The target is a putative pterin-4-alpha-carbinolamine dehydratase from Pseudomonadota. Its binding site combines a largely hydrophobic helix face, the edge of a neighbouring strand and nearby loops.

Target sequence: MSDLKDDVQELVANGWELNADSTRLEKEFVFANFVAAFGFMTQAAIWAEKLNHHPEWSNVYKTVNVGLTTHDTGGLSELDVKLARKMDAIAG

Starting minibinder, 65 residues: MSSYTIGRVKIEVGGEEMEMTTRFPDKDEEDFRAFETYSKILKSEILANNKNARVYIEMEKKKKE

This is the structural model for those sequences.
């Protein structure tokens, strides 16, 4: 039994989407404008570097699309959860 | 004809790489200044924490097709 499953379900409850094979978490963050969206990415990037774990993401104007997975495991890991939590906290 | 800017920030630490790709309107000076300001702050923070990091900041203006 894995604590990871419980953590992932908490993220799903907060708006993250789990793909069909449970290997990837995705979330669309929508901000008031580009300034807010890029500010979010800047803060999240600092945390990503501290964790040495990087998202797959992009920004178009006020929208940031984020995908999280751990290639070493072929799925999700605690690092995906940690980074997702930081992103949720930054976005408020 | 509409135009937009693609901003890219690439961070390399050791063998690891992260890229942030953004798109914002070309005519919005607030957006341009935000990209420039935040990317410079990000670069400063990354370099302060990782002396061997390399951070590249690029912008490219585009026209809608």
């Amino acid at each position: 039994m894995s604590d990871l499953k419980d953590d992932v379900q908490e993220l799903v409850a907060n708006g993250w989407e789990l793909n069909a094979d449970s290997t990837r978490l995705e979330k669309e963050f929508v901000f008031a404008n580009f300034v807010a969206a890029f500010g979010f990415m800047t803060q999240a990037a600092i945390w990503a570097e501290k964790l040495n774990h990087h998202p797959e993401w992009s920004n178009v104007y006020k929208t940031v699309n984020v995908g999280l997975t751990t290639h070493d495991t072929g799925g999700l890991s605690e690092l995906d959860v940690k980074l997702a939590r930081k992103m949720d906290a930054i976005a408020g | 004809m509409s135009s937009y800017t693609i901003g890219r920030v690439k961070i390399e630490v050791g063998g690891e790489e992260m890229e942030m790709t953004t798109r914002f309107p070309d005519k919005d000076e607030e957006d341009f200044r935000a990209f420039e300001t935040y990317s410079k702050i990000l670069k400063s923070e990354i370099l302060a924490n990782n002396k061997n990091a390399r951070v590249y900041i690029e912008m490219e203006k585009k026209k809608k097709e």

The binder's second strand makes backbone hydrogen bonds to target Trp57, Asn59 and Tyr61, while its helix lies along the target helix from Phe34 to Glu49. All structures and outcomes here are computed, and none has been confirmed by experiment. Each trial is compared with the parent sequence, the best design up to that point.

## Trial 1: Positions 30 and 42

In the variant with Glu30 to Phe and Leu42 to Phe, the predicted interaction is greatly weakened. In the parent sequence, binder Glu30 touches target Val35, and binder Leu42 rests on target Ala45 and Ile46. The variant cannot be placed reliably. Either ring may crowd the helices.

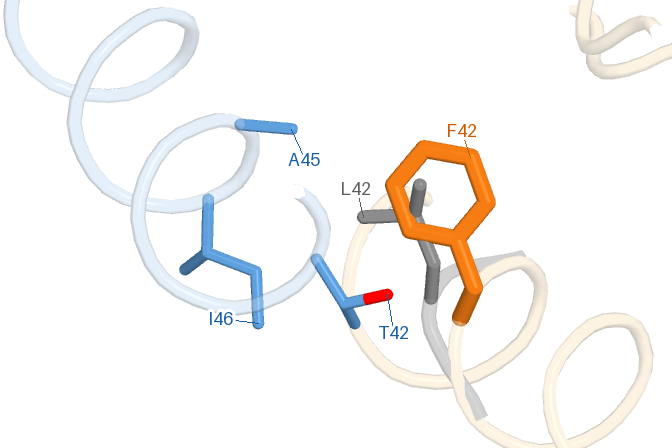
Leu42 (gray) to Phe (orange), overlaid on the parent pose, with target Thr42, Ala45 and Ile46 in blue. Here and below, any dashes link polar atoms that lie close in one sampled model; the text goes by what most predictions agree on, which may be fewer bonds.

## Trial 2: Positions 22 and 34

With Thr22 to Gln and Ala34 to Ile, the binder is predicted to grip the target far worse. Binder Thr22 fits against target Phe34, Phe38 and Asn59, and binder Ala34 against target Val35. No dependable binding mode emerges, perhaps because these sites leave little room for larger side chains.

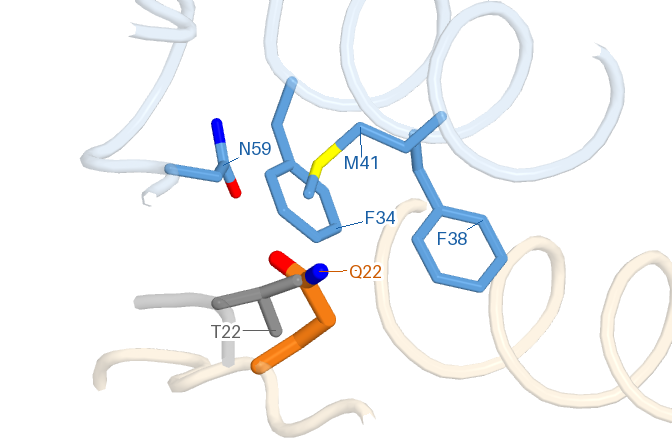
Thr22 to Gln beside target Phe34, Phe38, Met41 and Asn59.

## Trial 3: Positions 25 and 50

Pro25 to Gly with Asn50 to Lys is predicted to be affinity-enhancing. Binder Gly25 gives up most of the proline's packing against target Tyr61. In a binder loop, where Asn50 has no lasting contact, Lys50 forms a salt bridge with target Glu49 and a hydrogen bond to its backbone. That pairing could explain the gain, although neither mutation is tested alone. Both are carried forward.

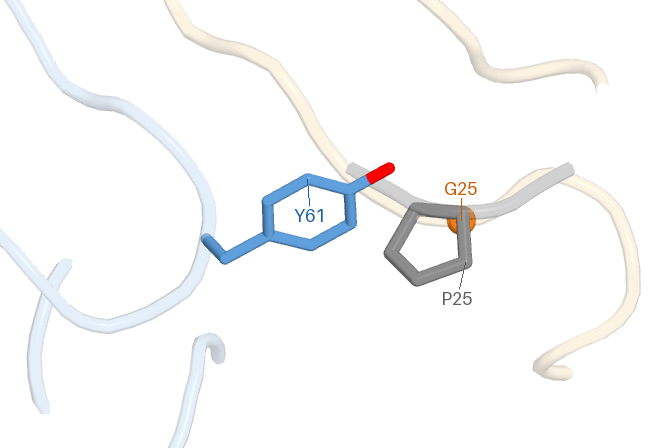
Pro25 to Gly beside target Tyr61.

## Trial 4: Positions 35 and 45

Relative to the parent sequence, Phe35 to Glu with Glu45 to Tyr is expected to bind far worse. Binder Phe35 nests against target Phe34 and Phe38, while binder Glu45 touches target Ile46. The variant's placement is uncertain, but burying a carboxylate among aromatic rings is plausibly costly.

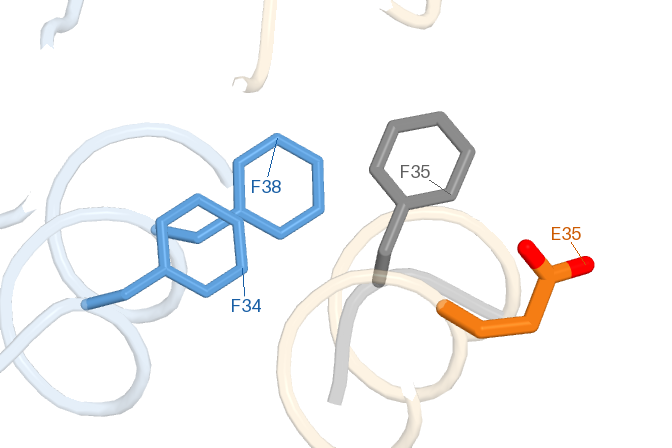
Phe35 to Glu, overlaid on the parent pose, with target Phe34 and Phe38.

## Trial 5: Positions 11 and 30

Predicted affinity for the variant with Ile11 to Met and Glu30 to Met goes down sharply. Binder position 11 still meets target Glu49, but binder Met30 only grazes target Val35. Binder Met18 also loses its packing against target Ala48 and Glu49, suggesting that the disturbance spreads beyond the mutated residues.

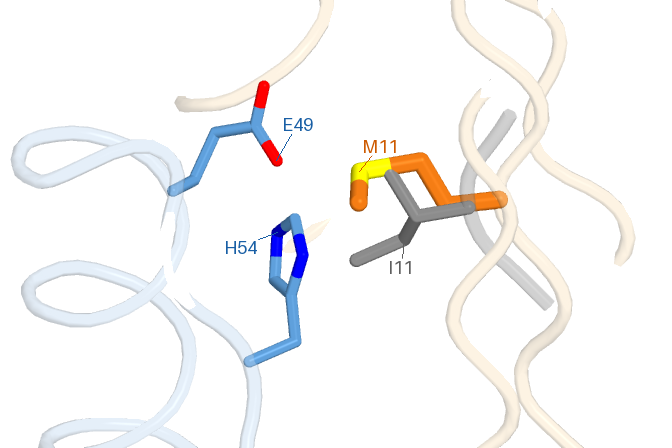
Ile11 to Met beside target Glu49 and His54.

## Trial 6: Positions 16 and 22

Once Glu16 to Lys and Thr22 to Val are made, the modelled interaction is severely undermined. Binder Glu16 only brushes target Asn52 and His54, whereas binder Thr22 sits in the aromatic patch. The variant has no trustworthy pose. Valine is about the size of threonine, so the missing hydroxyl may matter.

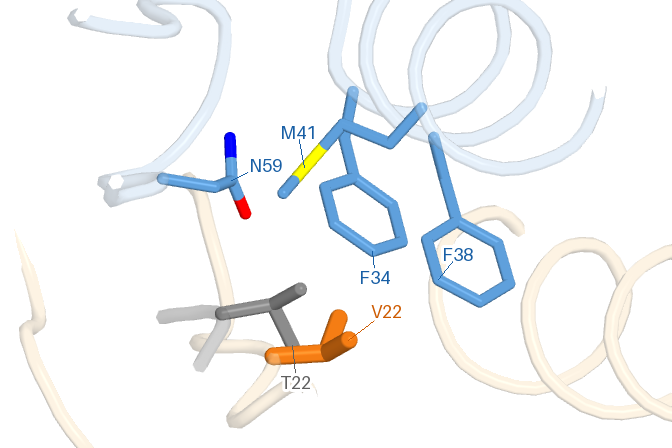
Thr22 to Val beside target Phe34, Phe38, Met41 and Asn59.

## Trial 7: Positions 19, 22, 23 and 38

In the variant with Glu19 to Pro, Thr22 to Ser, Arg23 to Gln and Tyr38 to Leu, the predicted interaction is roughly preserved. Binder Pro19 and Gln23 maintain the strand pairing, while Ser22 keeps the threonine's packing and adds a hydrogen bond to target Asn59.

Binder Tyr38 spans target Val35, Phe38, Gly39 and Thr42, of which leucine reaches only Phe38. New contacts from binder Ser39 to target Phe38 and binder Leu42 to target Thr42 may compensate. The parent sequence stays.

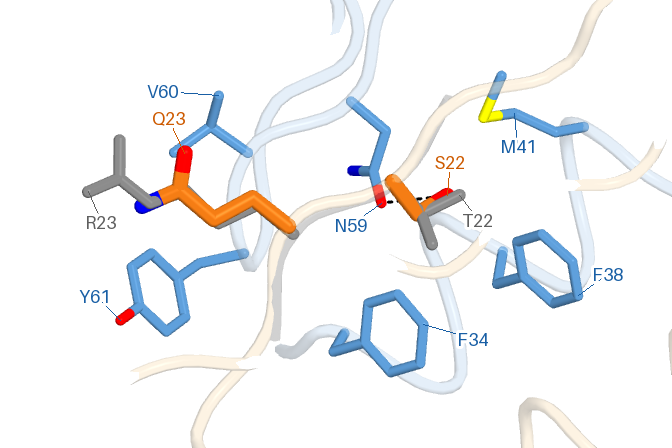
Thr22 to Ser and Arg23 to Gln beside target Phe34, Phe38, Asn59, Val60 and Tyr61.

## Trial 8: Positions 18, 23, 24 and 25

With Met18 to Phe, Arg23 to Lys, Phe24 to Trp and Gly25 to Ser, the modelled grip is much worse. Binder Met18 reaches target Ala45, Ala48, Glu49 and His54, but phenylalanine retains only His54, and binder Ile11 loses target Glu49. The other mutated positions keep most of their contacts, suggesting that a rigid ring fits poorly where flexible methionine lies.

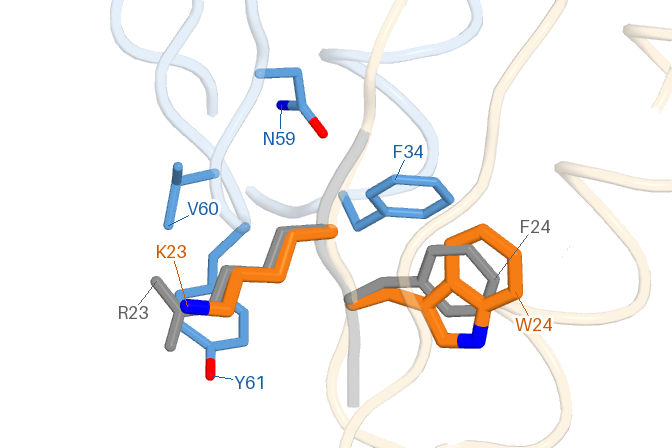
Arg23 to Lys and Phe24 to Trp beside target Phe34, Asn59, Val60 and Tyr61.

## Trial 9: Positions 19, 23, 42 and 50

Together, Glu19 to Asp, Arg23 to Asn, Leu42 to Arg and Lys50 to Phe are computed to be strongly affinity-reducing. No reliable complex is available to inspect. Phenylalanine cannot form the salt bridge to target Glu49, and arginine would bring charge to nonpolar target Ala45 and Ile46, so either could contribute.

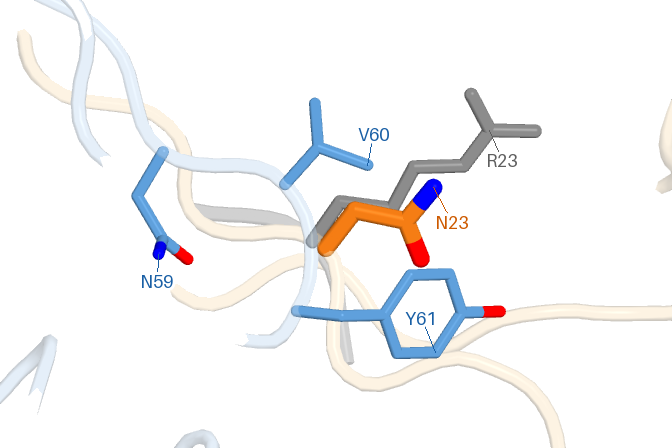
Arg23 to Asn, overlaid on the parent pose, with target Asn59, Val60 and Tyr61.

## Trial 10: Positions 4, 23, 30 and 38

Relative to the parent sequence, the combination of Tyr4 to Asn, Arg23 to Trp, Glu30 to Gln and Tyr38 to His is predicted to bind far worse. Binder Tyr4 only skims target Tyr61, while the other three residues engage the target's strand or helix. The variant's position is unresolved, so contacts cannot identify the cause.

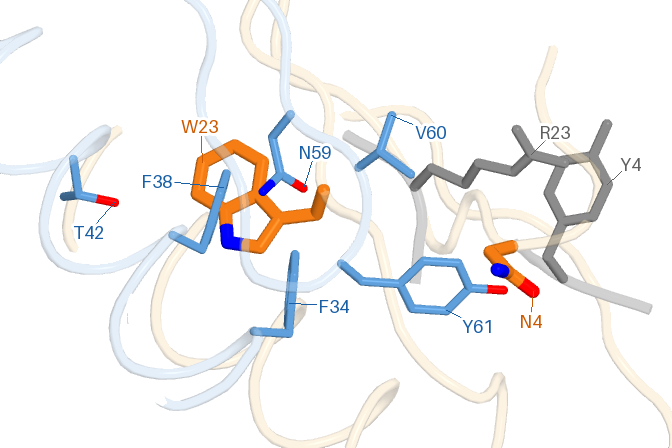
Arg23 to Trp and Tyr4 to Asn, overlaid on the parent pose, with target residues including Asn59, Val60 and Tyr61.

## Trial 11: Positions 31 and 34

Predicted affinity for Asp31 to Ser with Ala34 to Ile falls steeply. The original binder residues touch target Phe34 and Val35 respectively, and the variant lacks a convincing pose. Isoleucine at binder position 34 also appears in trial 2, hinting that this spot needs a small residue, though it is never tested alone.

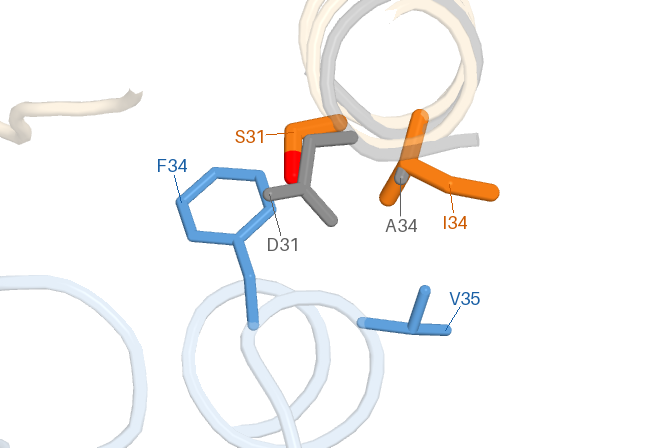
Ala34 to Ile and Asp31 to Ser beside target Phe34 and Val35.

## Trial 12: Positions 18, 24, 31 and 38

Once Met18 to Leu, Phe24 to Tyr, Asp31 to Glu and Tyr38 to Val are made, the computed interaction is badly undermined. Binder Phe24 and Asp31 both touch target Phe34 in the parent sequence. The new contacts are unknown, but leucine and valine may lack the reach of binder Met18 and Tyr38.

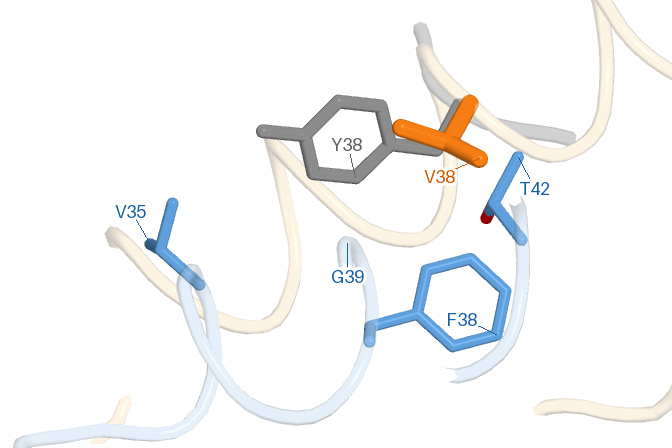
Tyr38 to Val, overlaid on the parent pose, with target Val35, Phe38, Gly39 and Thr42.

## Trial 13: Positions 17 and 22

In the variant with Glu17 to Tyr and Thr22 to His, the predicted interaction is much weaker. No clear binding mode remains. Binder Glu17 hardly reaches target His54, so the likelier cause is a bulky histidine forced against target Phe34 and Phe38.

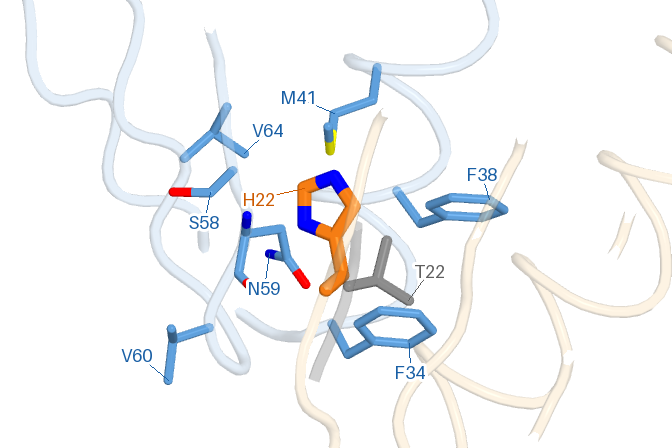
Thr22 to His, overlaid on the parent pose, with target residues including Phe34, Phe38, Met41 and Asn59.

## Trial 14: Positions 6, 14, 16 and 31

With Ile6 to Val, Gly14 to Asp, Glu16 to Lys and Asp31 to Ala, the binder is predicted to grip the target better. Binder positions 6 and 14 make no consistent target contact before or after, while Lys16 now settles against target Asn52. Binder Ala31 keeps the contact with target Phe34, which binder Ala34 now also touches.

Removing a charge beside that ring may help, but no mutation is isolated. The presence of binder Lys16 here also points to Thr22 to Val as the problem in trial 6. All four mutations are carried forward.

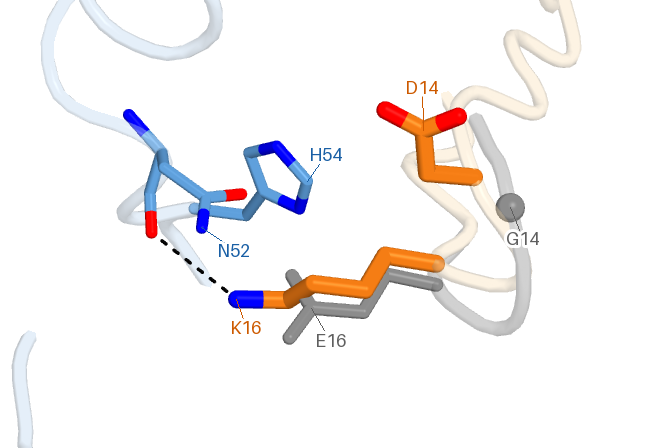
Glu16 to Lys and Gly14 to Asp with target Asn52 and His54.

## Trial 15: Positions 23 and 38

Arg23 to Glu with Tyr38 to Leu is predicted to be affinity-reducing. Binder Glu23 keeps the strand pairing and the contact with target Val60, but loses an additional hydrogen bond to target Asn59. Binder Leu38 repacks as in trial 7. Its tolerance there suggests that glutamate is unfavorable, although the surrounding sequence differs.

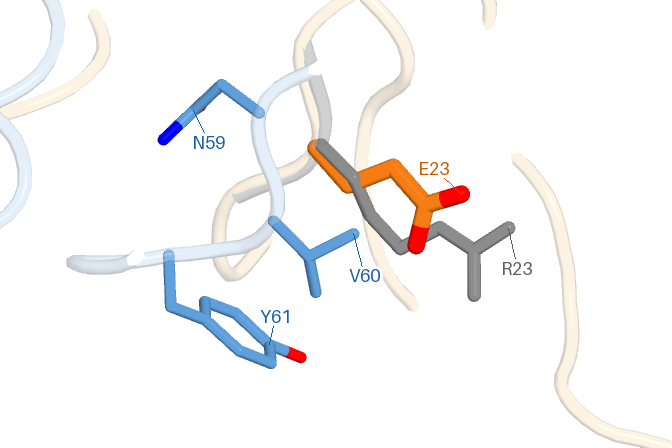
Arg23 to Glu beside target Asn59, Val60 and Tyr61.

## Trial 16: Positions 21, 30, 35 and 42

Relative to the parent sequence, the variant with Thr21 to Asp, Glu30 to Asp, Phe35 to Asn and Leu42 to Phe is expected to bind far worse. Binder Thr21 pairs with target Asn59 through the backbone, and the others face the target helix. The pose is too uncertain to interpret, but a polar residue at binder position 35 and a ring at 42 echo trials 4 and 1.

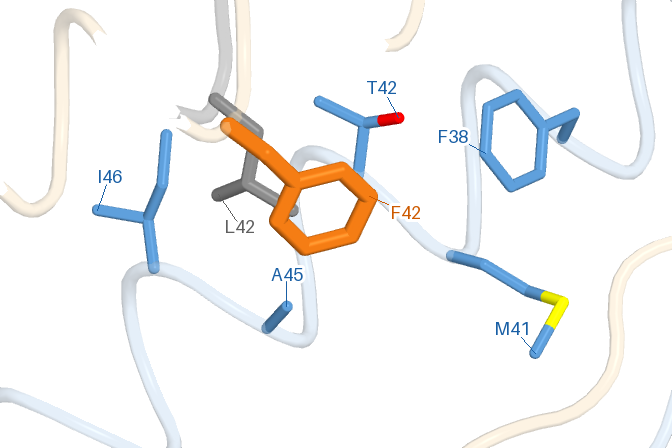
Leu42 to Phe, overlaid on the parent pose, with target Phe38, Met41, Thr42, Ala45 and Ile46.

## What the predictions favor

The best design comes from trial 14 and is predicted to bind far better than the start. It carries Ile6 to Val, Gly14 to Asp, Glu16 to Lys, Pro25 to Gly, Asp31 to Ala and Asn50 to Lys.

Final sequence: MSSYTVGRVKIEVDGKEMEMTTRFGDKDEEAFRAFETYSKILKSEILANKKNARVYIEMEKKKKE

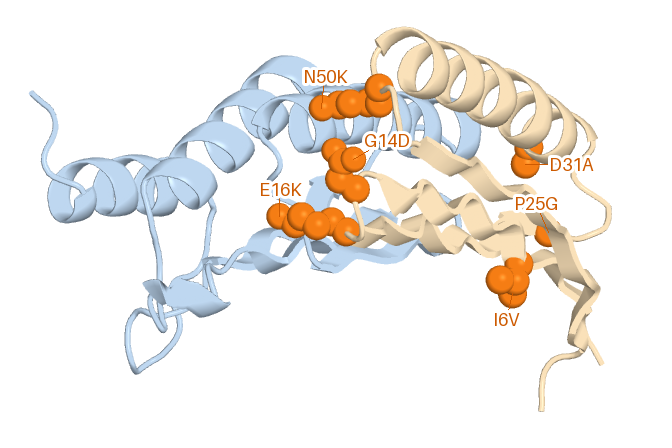
The final complex, with the target pale blue, the binder pale orange and side chains that differ from the start as orange spheres.

Because mutations always come in groups, individual preferences are inferred. The predictions favor backbone pairing through binder positions 19, 21 and 23, with flexible Met18 near target His54 and Met20 against target Phe38, Met41, Ala45 and Trp57. Binder position 22 appears to need a small hydroxyl-bearing residue, threonine or serine.

Against the target helix, they favor aromatic binder Phe24 and Phe35, small Ala31 and Ala34, aliphatic Leu42, and Tyr38, where leucine is tolerated in one combination. At the rim, binder Lys50 and Lys16 suit target Glu49 and Asn52. The binder changes to avoid are bulk at 22 or 34, polar residues at 35, a ring or charge at 42, replacement of Met18, and possibly negative charge at 23.